Two-helix contacts with a bacterial phosphoribosyl-ATP diphosphatase

A tyrosine sits amid the acidic side chains of this site on bacterial phosphoribosyl-ATP diphosphatase, where two helices of an 83-residue minibinder meet the enzyme. Every structure and outcome here is computed, and no binding measurement is involved.

Target sequence: MSQIFKELEQMIAERQKQNEPRFYTCRLLTEGTLVERKVNEEAYELIEAAFKGQRGDILYEATDLIFHFLVLLRKYGISLEEIEKELRKRRKDHENR

Starting binder: ESDYELFARKVLRRVRRAKSLSDALQVLVDEADLFMRLEVVAILSRGGDDAPERIKRAYEELRKAYERLRRRIRRIWREREAQ

Co-folded model of the target and the binder:
Amino acid sequence: MSQIFKELEQMIAERQKQNEPRFYTCRLLTEGTLVERKVNEEAYELIEAAFKGQRGDILYEATDLIFHFLVLLRKYGISLEEIEKELRKRRKDHENR
Amino acid sequence: ESDYELFARKVLRRVRRAKSLSDALQVLVDEADLFMRLEVVAILSRGGDDAPERIKRAYEELRKAYERLRRRIRRIWREREAQ
């Protein structure tokens, strides 16, 4: 797993500990359904950028989507390490057949 | 095209969907906060003795883009209310 994604995950964890409403990350982690709605919105923005074929916009929106995705995982107590283990488990299941 | 131009285009696109000036300005605040967080993570991940100076420059450039957008958003909203 890329080190920069682990560093981003750690920044989100630090924001969670701070729990200061002036920070957007903290609001995503604590306000009702905010992060869930933002993941949906950012996914839509990425798809729109893809239809337009604008590479810069695609990268920008993909980065924004990944950020909100990581915040969503954090809200529900799921780590990138757990996601990696799930994929490895599925791979192992196919190898043993 | 610069990251600040991509930032500005996204903010203005989302402002079009806002239901009030307050909501529109909140879009700008939230997008700027996110932009700066991603910049800080990127700068620190790259490392180097000049990281503090790179962070300062990123903040200064974002602030310029932010203030230009804030003024433009207020102008857009005044024109909508005049209709």

That tyrosine is the target's Y60, covered by binder residues L6, F7, K10 and F35. The binder's first helix presents lysine and arginines to target carboxylates, while its second runs past target Y24 and F67 toward M11, L8 and I4. Each variant is made from, and compared with, the reference: the best design so far, initially the starting binder.

The first variant, R9P, L38F and A42I, comes out far behind in the prediction. The model cannot place it reliably, so its contacts are unknown. Proline removes the arginine paired with target D57 and probably disturbs the first helix, while the other edits add bulk near target L8 and I4.

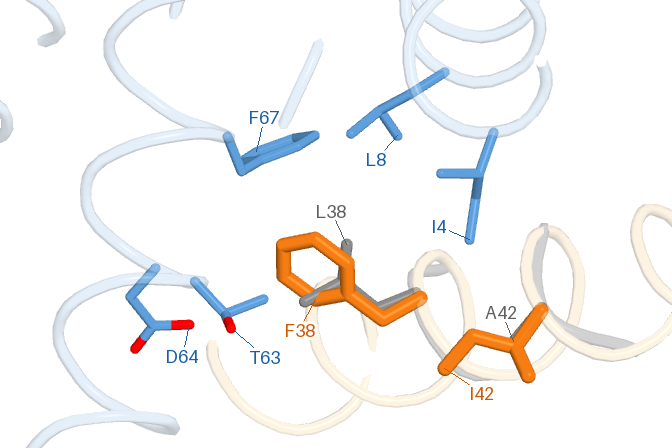
L38F and A42I near target I4, L8 and F67, with old side chains gray, new ones orange and target residues blue. Dashes in these pictures mark polar contacts in a single prediction; some don't hold up in repeat predictions, and the text doesn't count them.

With R9E, D30Q, L34I and F35V, binding is much less likely by the model, and no dependable arrangement emerges. R9E puts an acid where target D57 had a positive partner, and D30Q gives up the charge pairing with target R27. The other edits reshape side chains that covered target Y24, F67 and Y60. Any of these could contribute.

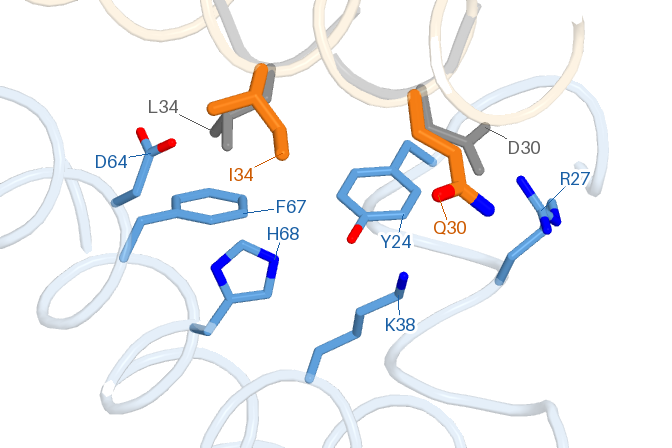
L34I and D30Q near target Y24, R27 and F67, with the variant laid onto the reference's pose.

D3Y, L6Y, R9Y and Q26E together are expected to hurt greatly. The complex is too uncertain to read. Binder L6 lay against target G56 and Y60, where a tyrosine may not fit, and R9Y removes the salt bridge to target D57.

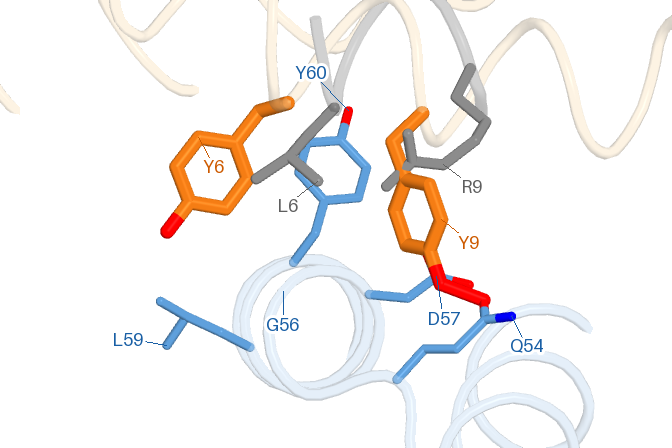
L6Y and R9Y near target G56, D57 and Y60.

Combining L34R and R37D greatly improves predicted binding, and this variant becomes the reference. Binder R37 sat near the like charge of target R15; aspartate forms a salt bridge there and still touches target M11. Binder R34 keeps the leucine's contacts with target Y24 and F67, adding a salt bridge to D64 and a hydrogen bond to Y60. Turning repulsion into attraction is a plausible benefit, but the two edits are not separated.

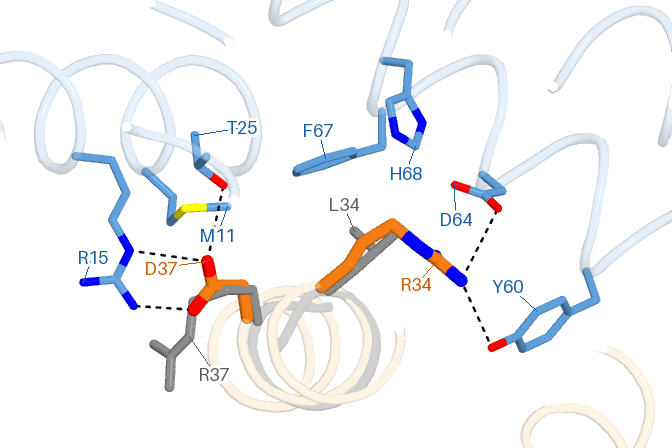
L34R and R37D among target M11, R15, Y60, D64 and F67.

R13K with R34W comes out behind in the prediction, leaving the reference unchanged. The lysine pairs with target E48 in place of E45 and E61. Tryptophan rests against target Y60, D64 and F67, but loses the Y24 contact and the arginine's polar bonds. Binder L6 also leaves target G56 and D57, suggesting that the first helix shifts.

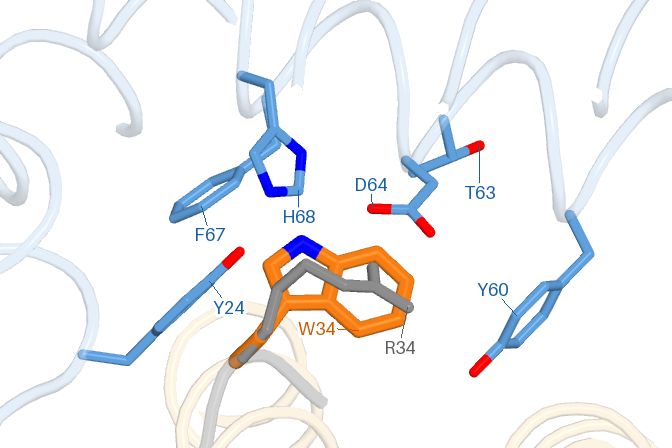
R34W beside target Y24, Y60, D64 and F67.

Predicted binding is sharply reduced by F7N and R17V. Valine cannot keep the arginine's salt bridge to target E45. The asparagine actually touches target Y60 more than the phenylalanine does in this reference, but binder L6 loses its hold on target G56, D57 and Y60. The first helix may therefore be less securely seated at both ends.

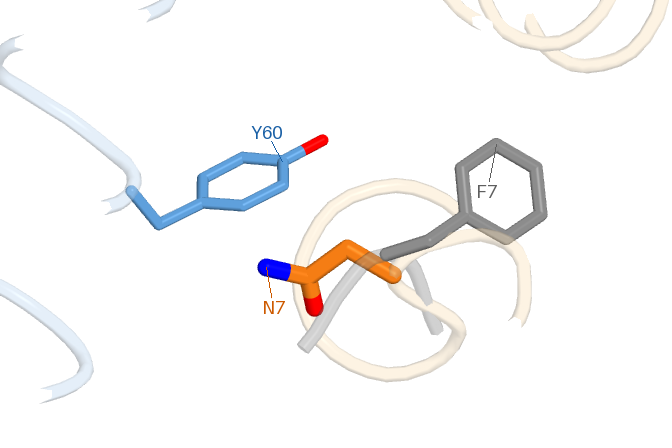
F7N next to target Y60.

A variant carrying D3A, V15A, S22E and R34L is more likely to bind, by the model, and takes over as the reference. Leucine returns to target Y24 and F67 without the arginine's polar bonds, and binder positions 3, 15 and 22 make little or no contact. Binder F7 regains target Y60, and binder R17 reaches target E48, though it also nears K52. R34 is evidently dispensable, which points toward the retained D37 as the source of the earlier gain without proving it.

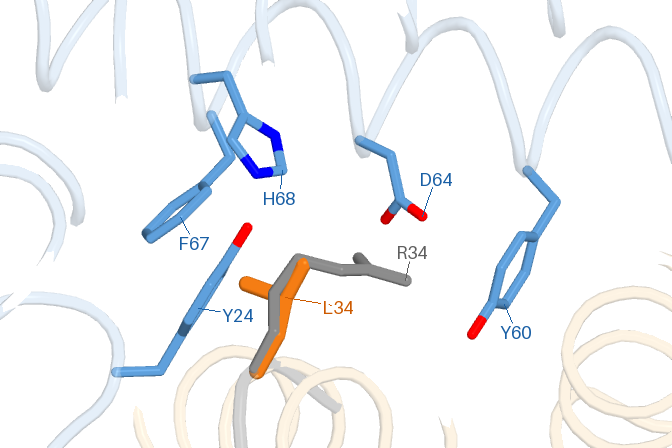
R34L beside target Y24, Y60, D64 and F67.

The set K10R, R14E, L34V and V41A falls far behind in the prediction. Binder R10 keeps the lysine's partners, but R14E replaces salt bridges to target E41, E42 and E45 with a like charge near E45, the most obvious liability. Valine at binder position 34 still meets target Y24 and F67, whereas A41 no longer reaches target M11.

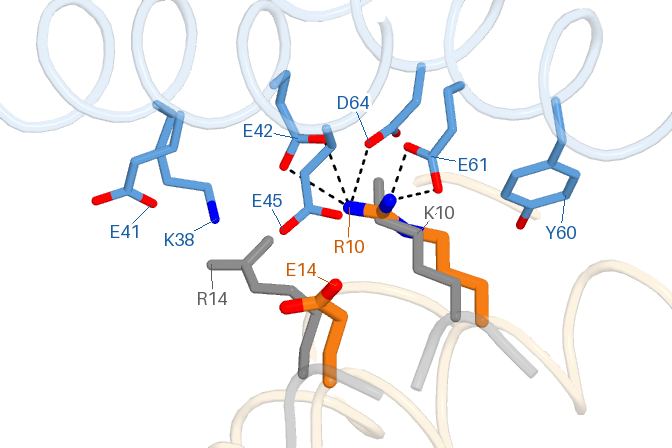
K10R and R14E facing target E41, E42, E45, E61 and D64.

K10R, R13K, Q26H and L38R are expected to hurt badly. Binder R10 retains the salt bridges, while K13 trades target E61 for E48 and approaches the positive K52. Binder H26 makes no lasting contact, and R38 pairs with target D64. That new pair does not rescue the variant, perhaps because it brings charge close to the nonpolar target L8 and F67. Binder F7 also loses target Y60.

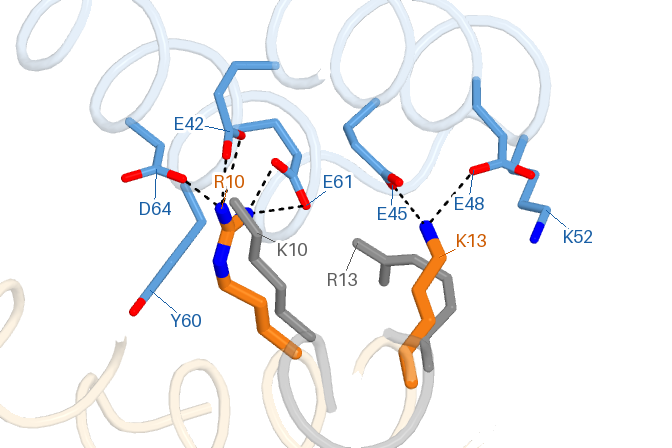
K10R and R13K facing target E45, E48, K52, E61 and D64.

Predicted binding drops steeply with K10P, R14H and D37S, and the model finds no trustworthy placement. All remove charged partners: binder K10 paired with target E42, E61 and D64, R14 with E41, E42 and E45, and D37 with R15. A proline within the first helix probably adds strain.

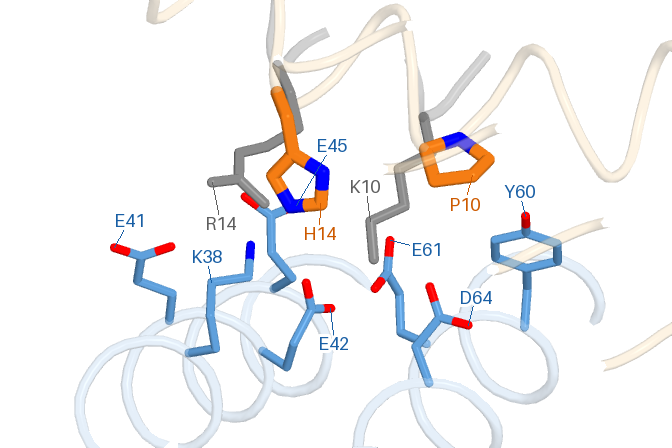
R14H and K10P near target E41, E42, E61 and D64, with the variant laid onto the reference's pose.

R9I, D30Y, D33N and S45E make binding far less likely by the model, with no reliable complex to inspect. The salt bridges to target D57 and R27 become impossible, and the aspartate that hydrogen-bonded to the backbone of target Y24 is altered. S45E also puts an acid where serine bonded to target E7, inviting repulsion.

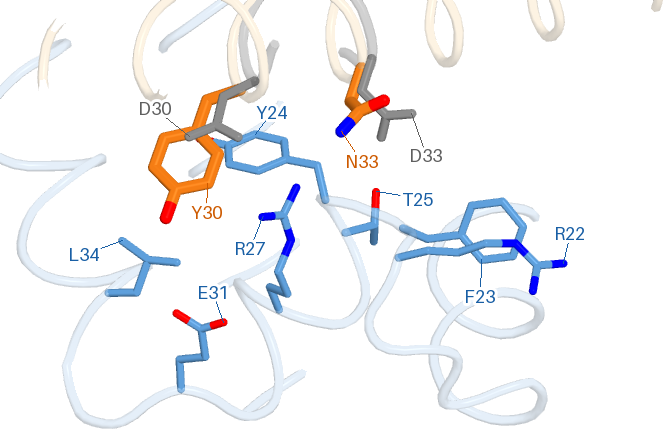
D30Y and D33N near target F23, Y24 and R27.

The pair K10R and R17D comes out behind in the prediction. Binder R10 again keeps the salt bridges, though it no longer lies against target E61. Binder D17 gives up the arginine's pairing with target E45 and E48 and finds no replacement. Losing positive charge beside those glutamates seems the likelier cause, but K10R cannot be cleared.

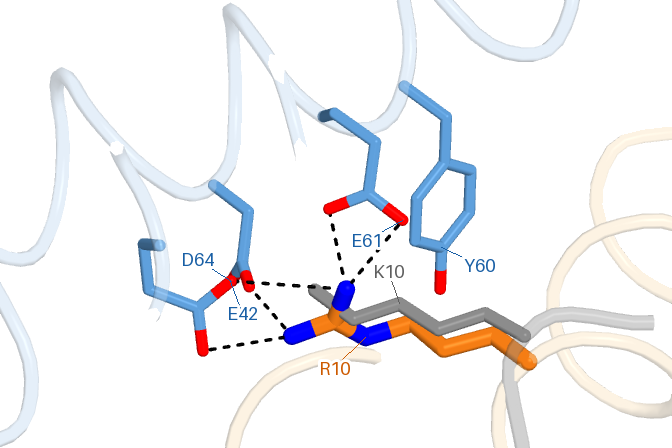
K10R among target E42, Y60, E61 and D64.

With A3R, R14M, L34Y and S45N, predicted binding is greatly reduced. Binder R3 only grazes target Y60, as alanine did. Y34 keeps target Y24 and F67 and adds D64, and N45 preserves the hydrogen bond to target E7. The clear loss is at binder position 14, where methionine cannot pair with target E41, E42 or E45. As with R14E, this suggests that the positive charge matters.

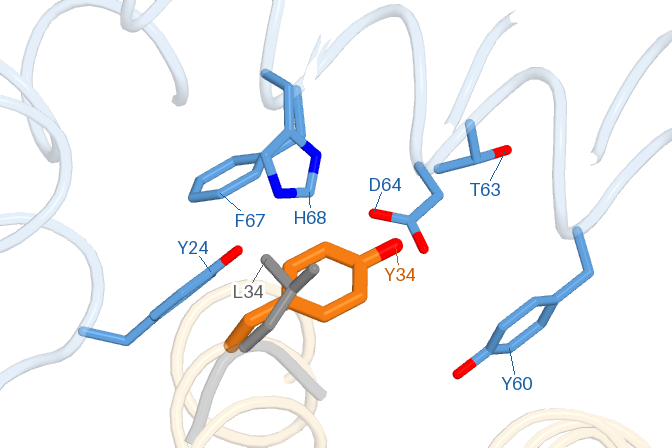
L34Y beside target Y24, Y60, D64 and F67.

V27G, E39Q and L44N are expected to help, and their variant becomes the reference. None of these binder positions makes a lasting target contact before or after. Elsewhere, binder E31 gains a hydrogen bond to target Y60, and binder R17 loses target E45 while keeping E48. The contacts do not clearly explain the gain.

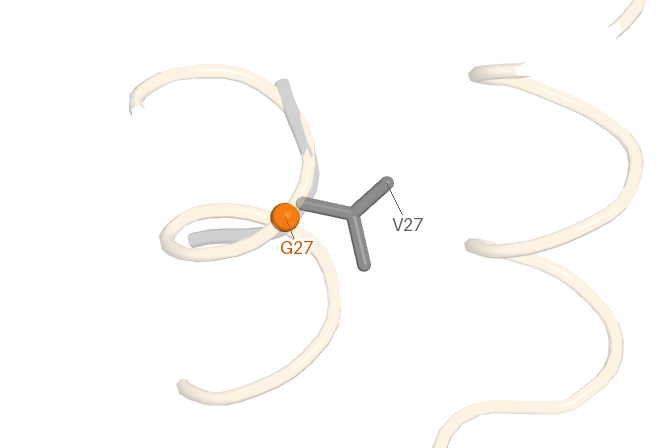
V27G, with no target residue close enough to be drawn.

E31Q, S45H and D49P together come out far behind in the prediction, without a credible docking position. Glutamine should ease the repulsion between binder E31 and target E42 and D64, but may change the bond to Y60. Histidine is much larger than the serine beside target I4 and E7. Binder D49 lies in a loop and had no regular target contact.

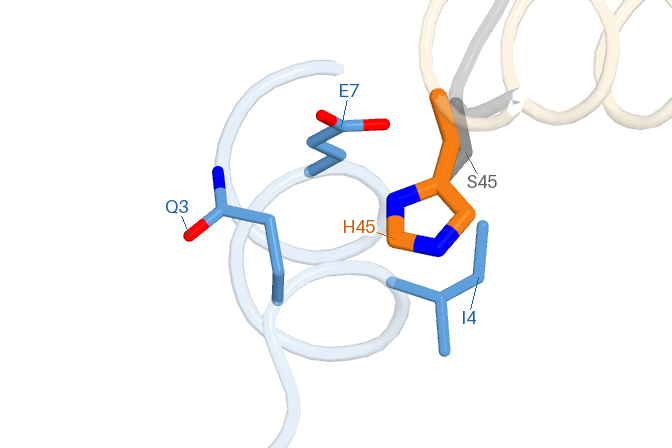
S45H near target Q3, I4 and E7.

E31Q and S45H without the loop edit are also much less likely to bind, by the model, and again cannot be placed with confidence. The proline is therefore not needed for the loss. Crowding at target I4 and E7, or an altered bond to Y60, could be responsible.

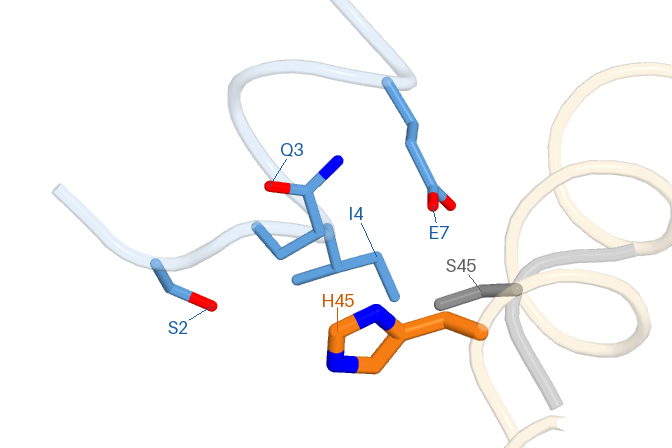
S45H near target S2, Q3, I4 and E7.

The best design overall is the reference made with V27G, E39Q and L44N, which also carries D3A, V15A, S22E and R37D. It comes out far ahead of the start in the prediction, with a confidently modelled interface.

Final binder: ESAYELFARKVLRRARRAKSLEDALQGLVDEADLFMDLQVVAINSRGGDDAPERIKRAYEELRKAYERLRRRIRRIWREREAQ

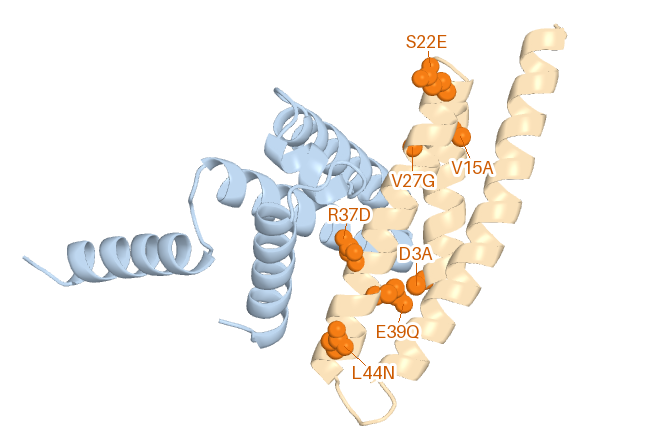
The whole final complex, with the target pale blue, the binder pale orange and side chains that differ from the start as orange spheres.

The predictions favor a positive first helix against this target's acidic face: binder R9 for D57, K10 for E42, E61 and D64, R13 for E45 and E61, R14 for E42 and E45, and R17 for E48. Every variant that alters one of these falls behind, even with a swap between lysine and arginine, although other edits always accompany the change. Binder L6, F7 and F35 supply nonpolar cover for target Y60, and E31 hydrogen-bonds to it.

On the second helix, the predictions favor acids at binder positions 30 and 37, opposite target R27 and R15, with D33 bonding to the backbone of target Y24. Leucine at binder position 34 suits target Y24 and F67, though arginine is also accommodated. Binder V41 covers target L8 and M11, and the small, polar S45 fits beside I4 and E7. The model's results argue against proline in the first helix, acidic or neutral replacements for its basic contacts, a positive charge facing target R15, and extra bulk at binder positions 6, 38 and 45. Since no edit is tested alone, each preference remains an inference.